Interviewer: How does a binder cover exposed aromatic side chains when acidic and basic groups lie right beside them? That is the problem at this site on small ribosomal subunit protein eS1, from a Candidatus Aenigmatarchaeota archaeon.

The target sequence is: MVKGKGKKKDWFVIVAPKMFGEKEIGKAMVSDPGSLMGRRVVLNLAELTNNFAKYYMKFAFRIKRIEGNRAFSEFDGSECLRDYISRMVLRRVKRIDAIQDLQTKDGIRIRVKSLMIASRRMKSSIEKKMRREIEEMIKKEVESSTLEDFVKKIINDKIKNKVLKEARKIYPVRNFEIRRTEVLQ

The starting nanobody, 123 residues long, is: DVQLVESGGGLVQAGGSLRLSCAASGFTFNSYDMYWGRQAPGKGREWVSGIIRGSSTAYYASSVKGRFTISRDNAKNTLYLQMNNLKPEDTALYYCATTDPRTENPSQAKYYWGQGTQVTVSS

The predicted pose of the binder on its target:
Amino acid sequence: MVKGKGKKKDWFVIVAPKMFGEKEIGKAMVSDPGSLMGRRVVLNLAELTNNFAKYYMKFAFRIKRIEGNRAFSEFDGSECLRDYISRMVLRRVKRIDAIQDLQTKDGIRIRVKSLMIASRRMKSSIEKKMRREIEEMIKKEVESSTLEDFVKKIINDKIKNKVLKEARKIYPVRNFEIRRTEVLQ
Amino acid sequence: DVQLVESGGGLVQAGGSLRLSCAASGFTFNSYDMYWGRQAPGKGREWVSGIIRGSSTAYYASSVKGRFTISRDNAKNTLYLQMNNLKPEDTALYYCATTDPRTENPSQAKYYWGQGTQVTVSS
């Protein structure tokens, strides 16, 4: 067989954004670096931050740039684990959902899915008011933040704590989560 | 009084296996999420695995997925980490950990740690 020539494959290190210190989040062996463009890498937030209590959330990153044998990624979304969400709603609680497509201060379009858990049943009129307040608070947070700032506020629970504080002025609530985010094209 | 005591560490050759145990007391074990972490010499503490209360659902760091298995025995108040296909880079002090489930804000949670058990993997 004369066909001994194969394309040389090389290892590429996939790294997280600068806000995570460009930590290695994966490796790929490929012959064409362009095949890595747009590839999505998902990590548990506990692994990414070494905060053990964050195992209930995953972050996704998408390769946007390749330099040498390093593939640089950007934040692409987040999601709470299904088991964590399911446990919150099994305790005879009222669930309020909001889904919003918003734009960050730096022009990034992002879909934000919010979940509020109330400690007891609420009337439909209070539920509507609560949903409107959640949506307004989330809108203000996203629109006043760069994508990076918004992601930091998810990680350190700043948005969660602020929303809980304000929502509790309306009705007793147990918890609030940004259960999913998606960067939109 | 939360207490966590790890055991089962030791010296093992690369490719070998170990099973770590974490004996828990001072809390209602089956109501708590449980974790394993590790700290290698000269490195910060690293999350390894977690297991959600009331389920068999487990989560792993990418570096150990497929090789490590976390499990719990609620009757014995014991957490386990089965470690297979061990590598020299798995050498570390391994800790079990938990946090009070009544804390709704993880950033304000009090975390409880074991003293750790040493795992050393020779090449």

Designer: It has to bury nonpolar surface while leaving charged groups with a partner or access to water. All the structures and binding changes discussed here are computed predictions, with nothing measured in a laboratory. Numbering runs sequentially along each chain, without an antibody scheme. Each step is built on and compared with the current lead, the best design so far.

Interviewer: What does P106D do in the binder's CDR3 loop?

Designer: Predicted binding is essentially unchanged. Proline rests against target Y56, whereas aspartate only grazes target D157, and binder E104 loses its salt bridge to target R168. Those contacts appear dispensable here. The starting design remains the current lead.

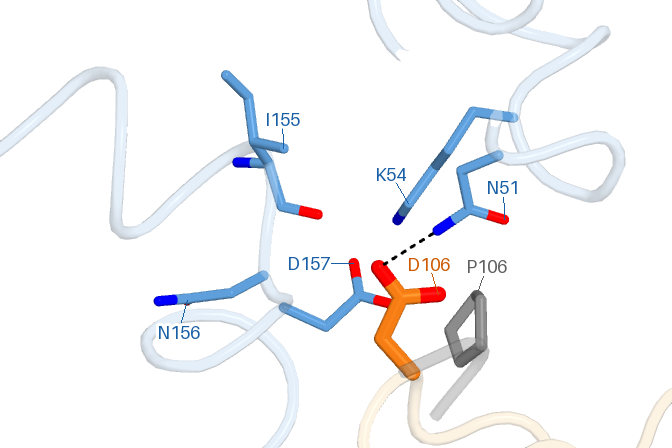
P106D near target K54, N156 and D157, with the old binder overlaid on the new pose, the old side chain gray, the new orange and target residues blue. Throughout, dashed lines are the polar contacts of just the one model drawn; the text goes by what most predictions agree on, which may be fewer bonds.

Interviewer: And E104P, in the same loop?

Designer: It too leaves predicted binding about the same, and is not kept. Proline gives up the salt bridge to target R168 and finds no lasting partner, again suggesting that this charge pair adds little.

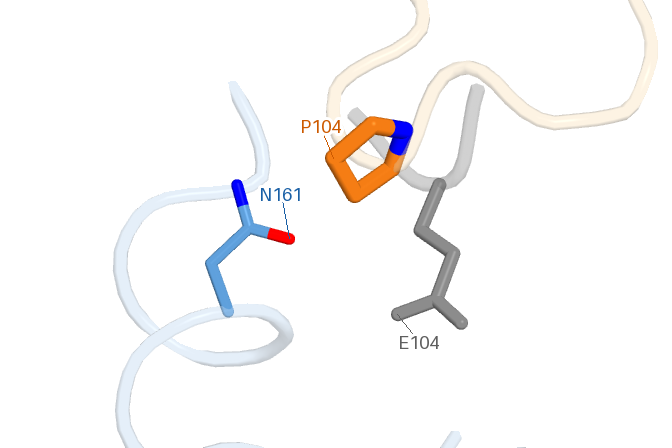
E104P near target N161, with the old binder laid onto the new pose.

Interviewer: What about E104Q with S107R, both in CDR3?

Designer: Predicted binding is reduced, so the pair is dropped. Q104 trades the salt bridge for glancing contact with target Y84, K160 and N175. S107 brushes target N156, D157 and N161, but arginine settles nowhere, and binder N105 loses its hydrogen bond to target N161. Since losing the bridge is tolerated earlier, S107R is a plausible cause, though it is not isolated.

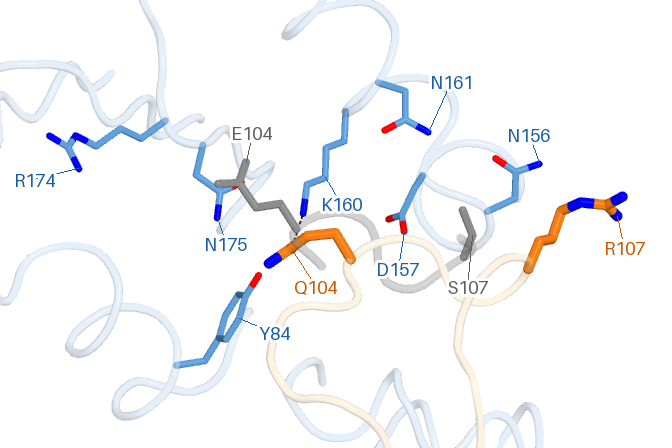
S107R and E104Q with target Y84, D157, K160, N161 and N175.

Interviewer: How does I52D in CDR2 fare alongside Y111H in CDR3?

Designer: There is no appreciable change in predicted binding, and neither is retained. Isoleucine lies against target Y55 and R87, while aspartate sits near the like charge of target D83. H111 keeps tyrosine's contact with target A53 and exchanges a hydrogen bond to target N51 for one to the A53 backbone, also meeting target F52. A gain may offset a loss.

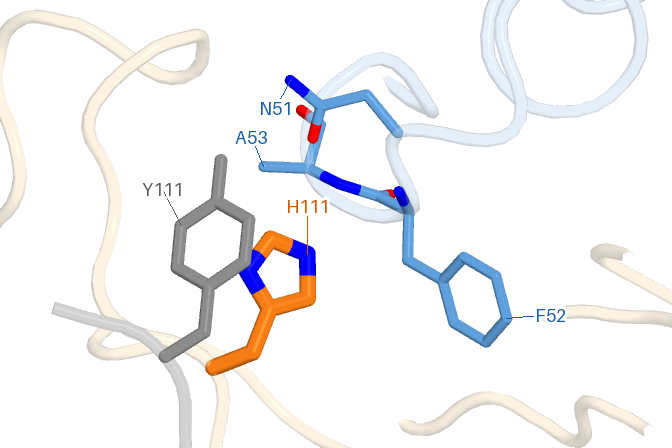
Y111H beside target N51, F52 and A53.

Interviewer: What happens with T57R in CDR2?

Designer: Predicted binding is improved. Threonine touches target D83 and hydrogen-bonds to it; arginine keeps the contact and forms a salt bridge. Complementing that acid probably explains the gain, even though binder Y111 stops packing against target A53. This becomes the current lead.

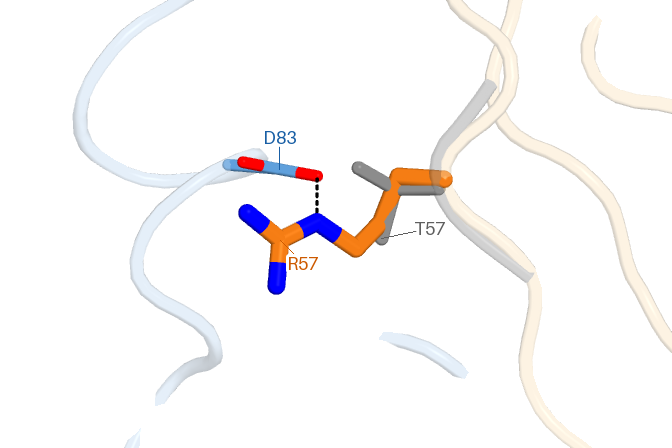
T57R beside target D83.

Interviewer: Suppose Y35E in CDR1 is combined with I52F, R57G and E104P?

Designer: Together they improve predicted binding, and all four carry forward. Where isoleucine meets target Y55 and R87, the binder's new F52 spreads across target Y55, L81, D83 and Y84. E35 lies against the target's own F52 and Y55, as tyrosine does. G57 and P104 surrender the salt bridges to target D83 and R168, and binder Y111 loses hydrogen bonds but regains packing with target A53. Broader aromatic packing may outweigh the losses, although no single substitution can take the credit.

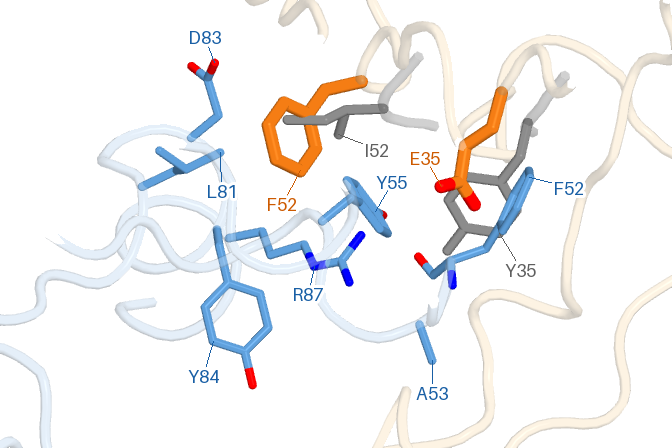
I52F and Y35E with target F52, Y55, L81, D83 and Y84.

Interviewer: What comes of E35D, S56D, N105G and S107D?

Designer: Predicted binding is sharply reduced, and the current lead stands. The shorter D35 reaches target F52 but no longer Y55. The serines at 56 in CDR2 and 107 in CDR3 hydrogen-bond to target D83 and D157, respectively, and the aspartates lose those bonds. Position 105 makes only faint contact either way. Replacing hydroxyl donors with acids near target acids is a likely cost.

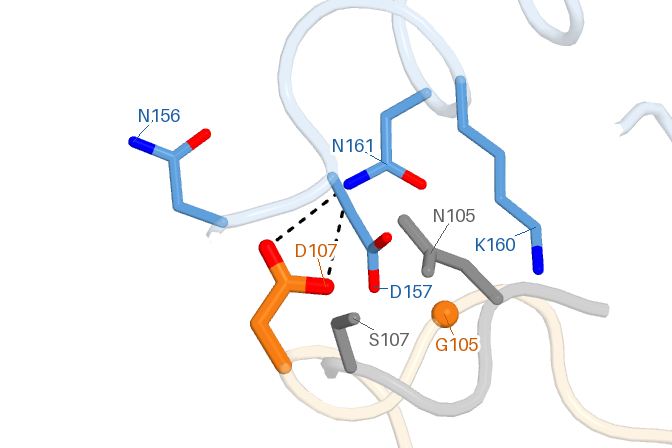
S107D and N105G near target N156, D157, K160 and N161, with the old binder laid onto the new pose.

Interviewer: And Y59W alone, in CDR2?

Designer: Predicted binding stays roughly level. Tryptophan preserves contact with target L81 and adds target K58, but loses tyrosine's hydrogen bond to target D83. Extra surface may compensate for that bond. The current lead keeps Y59.

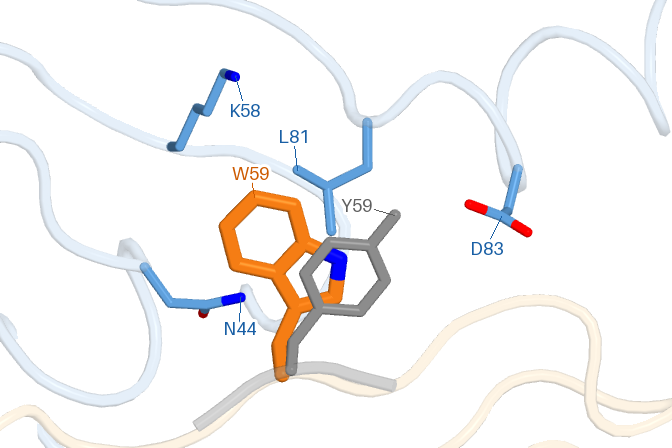
Y59W among target N44, K58, L81 and D83.

Interviewer: What about reverting with E35Y and F52I, while adding N105S and K110F in CDR3?

Designer: That combination reduces predicted binding and is set aside. I52 returns to target Y55 and R87, giving up L81, D83 and Y84. Y35 covers the same target rings as glutamate, S105 gains a hydrogen bond to target D157, and position 110 has no stable partner before or after. The result fits a useful role for phenylalanine at 52 without proving it.

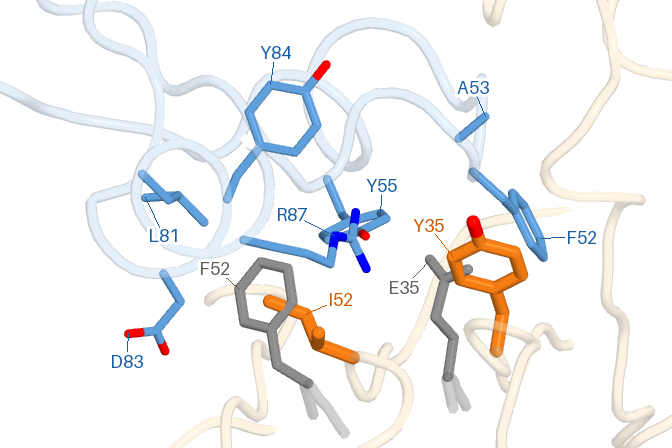
F52I and E35Y with target F52, Y55, L81, Y84 and R87.

Interviewer: How do G57D and Y59R do together in CDR2?

Designer: They greatly reduce predicted binding, so neither stays. Glycine hardly reaches target D83, whereas aspartate presses a negative charge against it. R59 still meets target L81 but lacks tyrosine's hydrogen bond to D83, and binder F52 loses contact with target Y84. Repulsion and disturbed packing could both contribute.

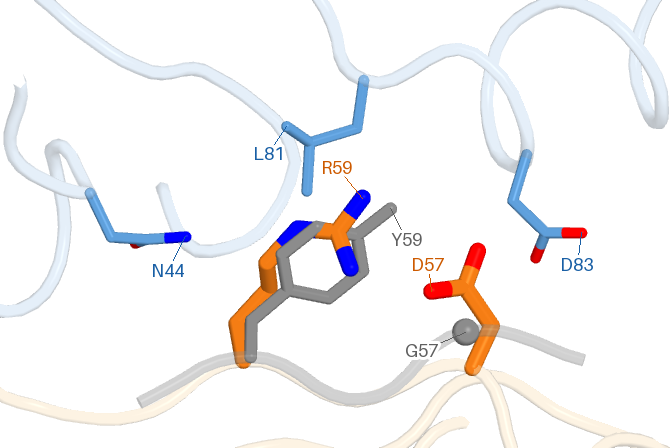
Y59R and G57D near target N44, L81 and D83.

Interviewer: Take D33E in CDR1 and R53I in CDR2, with S107D and Y111F. What follows?

Designer: A large reduction in predicted binding, leaving the current lead in place. E33 preserves aspartate's bonds to target Y55 and R87, and I53 removes a positive charge near R87. D107 gains a salt bridge to target K54 and a hydrogen bond to target Y56, but crowds target D157, serine's former partner, with like charge. F111 keeps its packing but loses the hydrogen bond to the target F52 backbone. Those last two changes may be costly, though such mixed contacts do not explain the size of the drop.

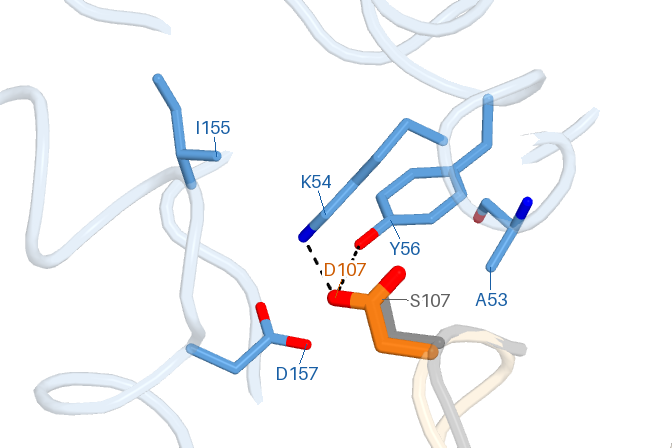
S107D with target K54, Y56 and D157.

Interviewer: What about D33W, G57K and Y111F, plus A97F at the base of CDR3?

Designer: Predicted binding is severely reduced, and the set is discarded. The binder cannot be placed reliably, so its new contacts are unknown. In the current lead, D33 bonds to target Y55 and R87, while G57 and A97 only skim the target. Losing that acid or adding bulk might disrupt the fit, but this is conjecture.

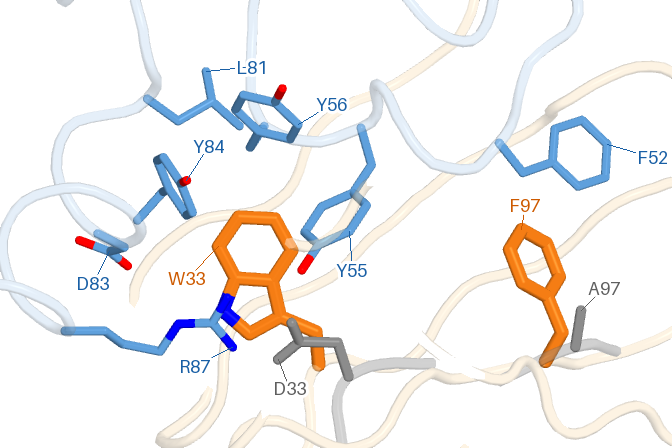
D33W and A97F with target F52, Y55, Y84 and R87.

Interviewer: And a step combining E35D, F52I, R53K and S56N?

Designer: Here predicted binding is much reduced, and nothing carries forward. D35 again falls short of target Y55, I52 lacks phenylalanine's reach to target L81 and Y84, and N56 loses serine's hydrogen bond to target D83. K53 remains positive and just brushes target R87. Thinner coverage of the aromatic patch is a reasonable reading.

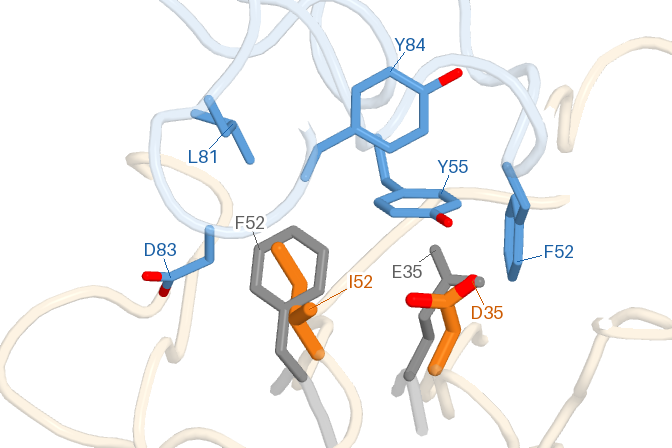
F52I and E35D with target F52, Y55, L81, D83 and Y84.

Interviewer: What does R53Q do with T99H in CDR3?

Designer: The pair improves predicted binding and joins the current lead. Neutral glutamine rests against target R87, where arginine brings a like charge. Threonine at 99 has no consistent contact, but histidine both packs against target Y55 and hydrogen-bonds to it. Binder P106 also gains contact with target A53 and Y55. Relieved repulsion and fuller enclosure of Y55 may both help, and this step cannot separate them.

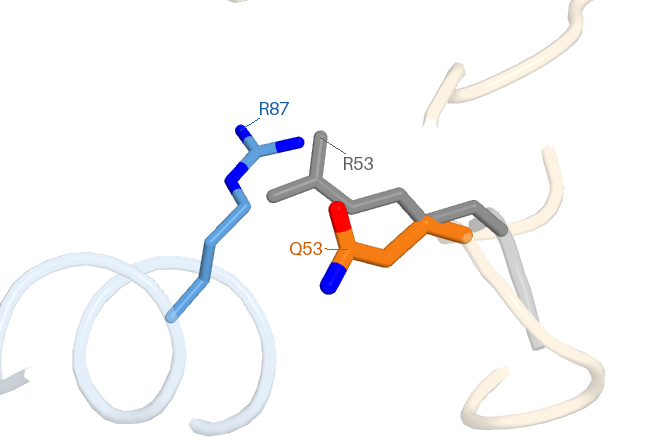
R53Q beside target R87.

Interviewer: How about S56H, Y59I, P106W and Y111L?

Designer: Predicted binding is reduced, so these are left out. I59 adds contact with target Y55 but cannot hydrogen-bond to target D83. L111 still touches target F52, yet loses the bond to its backbone and the contact with A53. W106 exchanges target A53 for R87, and position 56 stays marginal. Binder H99 also loses its bond to target Y55. Nonpolar contact seems not to repay the missing hydrogen bonds here.

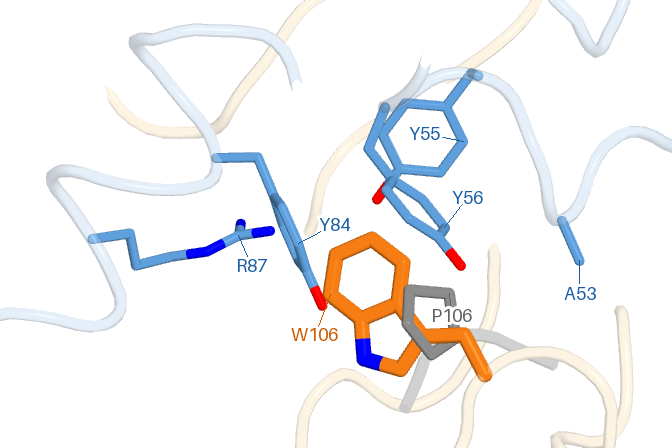
P106W among target A53, Y55, Y56, Y84 and R87.

Interviewer: And Y59K with Y111T?

Designer: Predicted binding is strongly reduced, and both tyrosines stay. K59 touches target L81 without bonding to D83, and the small T111 loses its hold on target F52 and A53. Binder H99 engages those residues instead, giving up its bond to target Y55, while binder W47 and F52 lose target Y55 and Y84, respectively. The two rings may therefore support their neighbors' packing too.

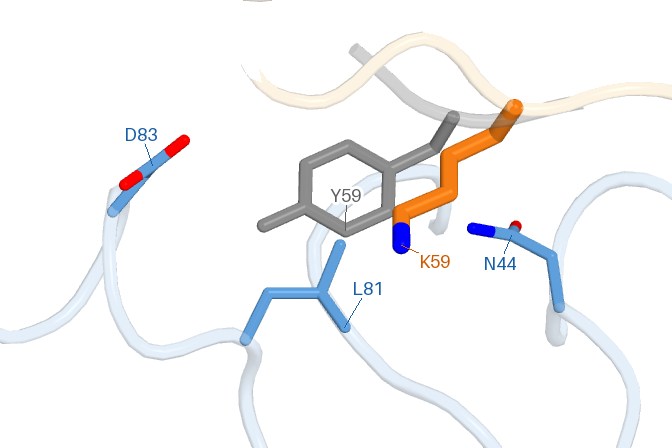
Y59K near target N44, L81 and D83.

Interviewer: Which design comes out best overall?

Designer: The one carrying Y35E, I52F, R53Q, T57G, T99H and E104P relative to the start. Its predicted binding is greatly improved, and its interface is modelled with confidence.

Its sequence is: DVQLVESGGGLVQAGGSLRLSCAASGFTFNSYDMEWGRQAPGKGREWVSGIFQGSSGAYYASSVKGRFTISRDNAKNTLYLQMNNLKPEDTALYYCATHDPRTPNPSQAKYYWGQGTQVTVSS

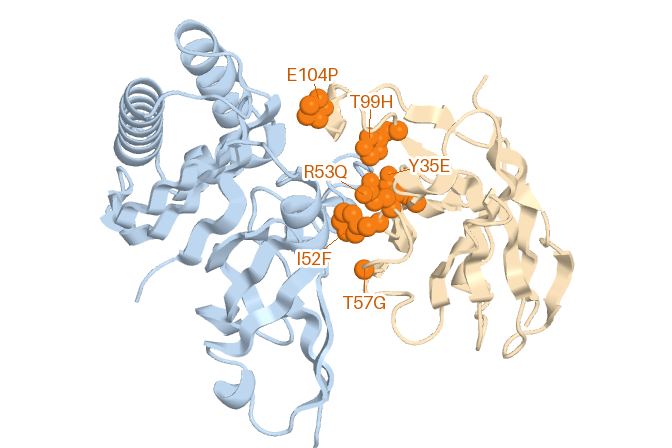
The whole final complex, with the target pale blue, the binder pale orange and side chains that differ from the start as orange spheres.

Interviewer: So what does this target want from a binder?

Designer: The predictions favor enclosing target F52 and Y55. Binder framework residues R45, W47 and W113 surround the former, D33 and H99 hydrogen-bond to the latter, and a side chain long enough at 35, such as glutamate, reaches both. Phenylalanine at binder 52 extends the cover to target L81 and Y84, with P106 packing alongside. Tyrosines at binder 59 and 111 combine packing with hydrogen bonds, although tryptophan is tolerated at 59.

Around that core, they favor the binder's acidic D33 and neutral Q53 beside target R87, and serine at binder 107 facing target D157. The salt bridges from binder 57 and 104 can be spared. They disfavor acids at binder 56, 57 and 107, shortening 35 to aspartate, and removing the rings at 59 and 111 together. Most of these preferences come from combined substitutions, so the overall pattern is firmer than the case for any single residue.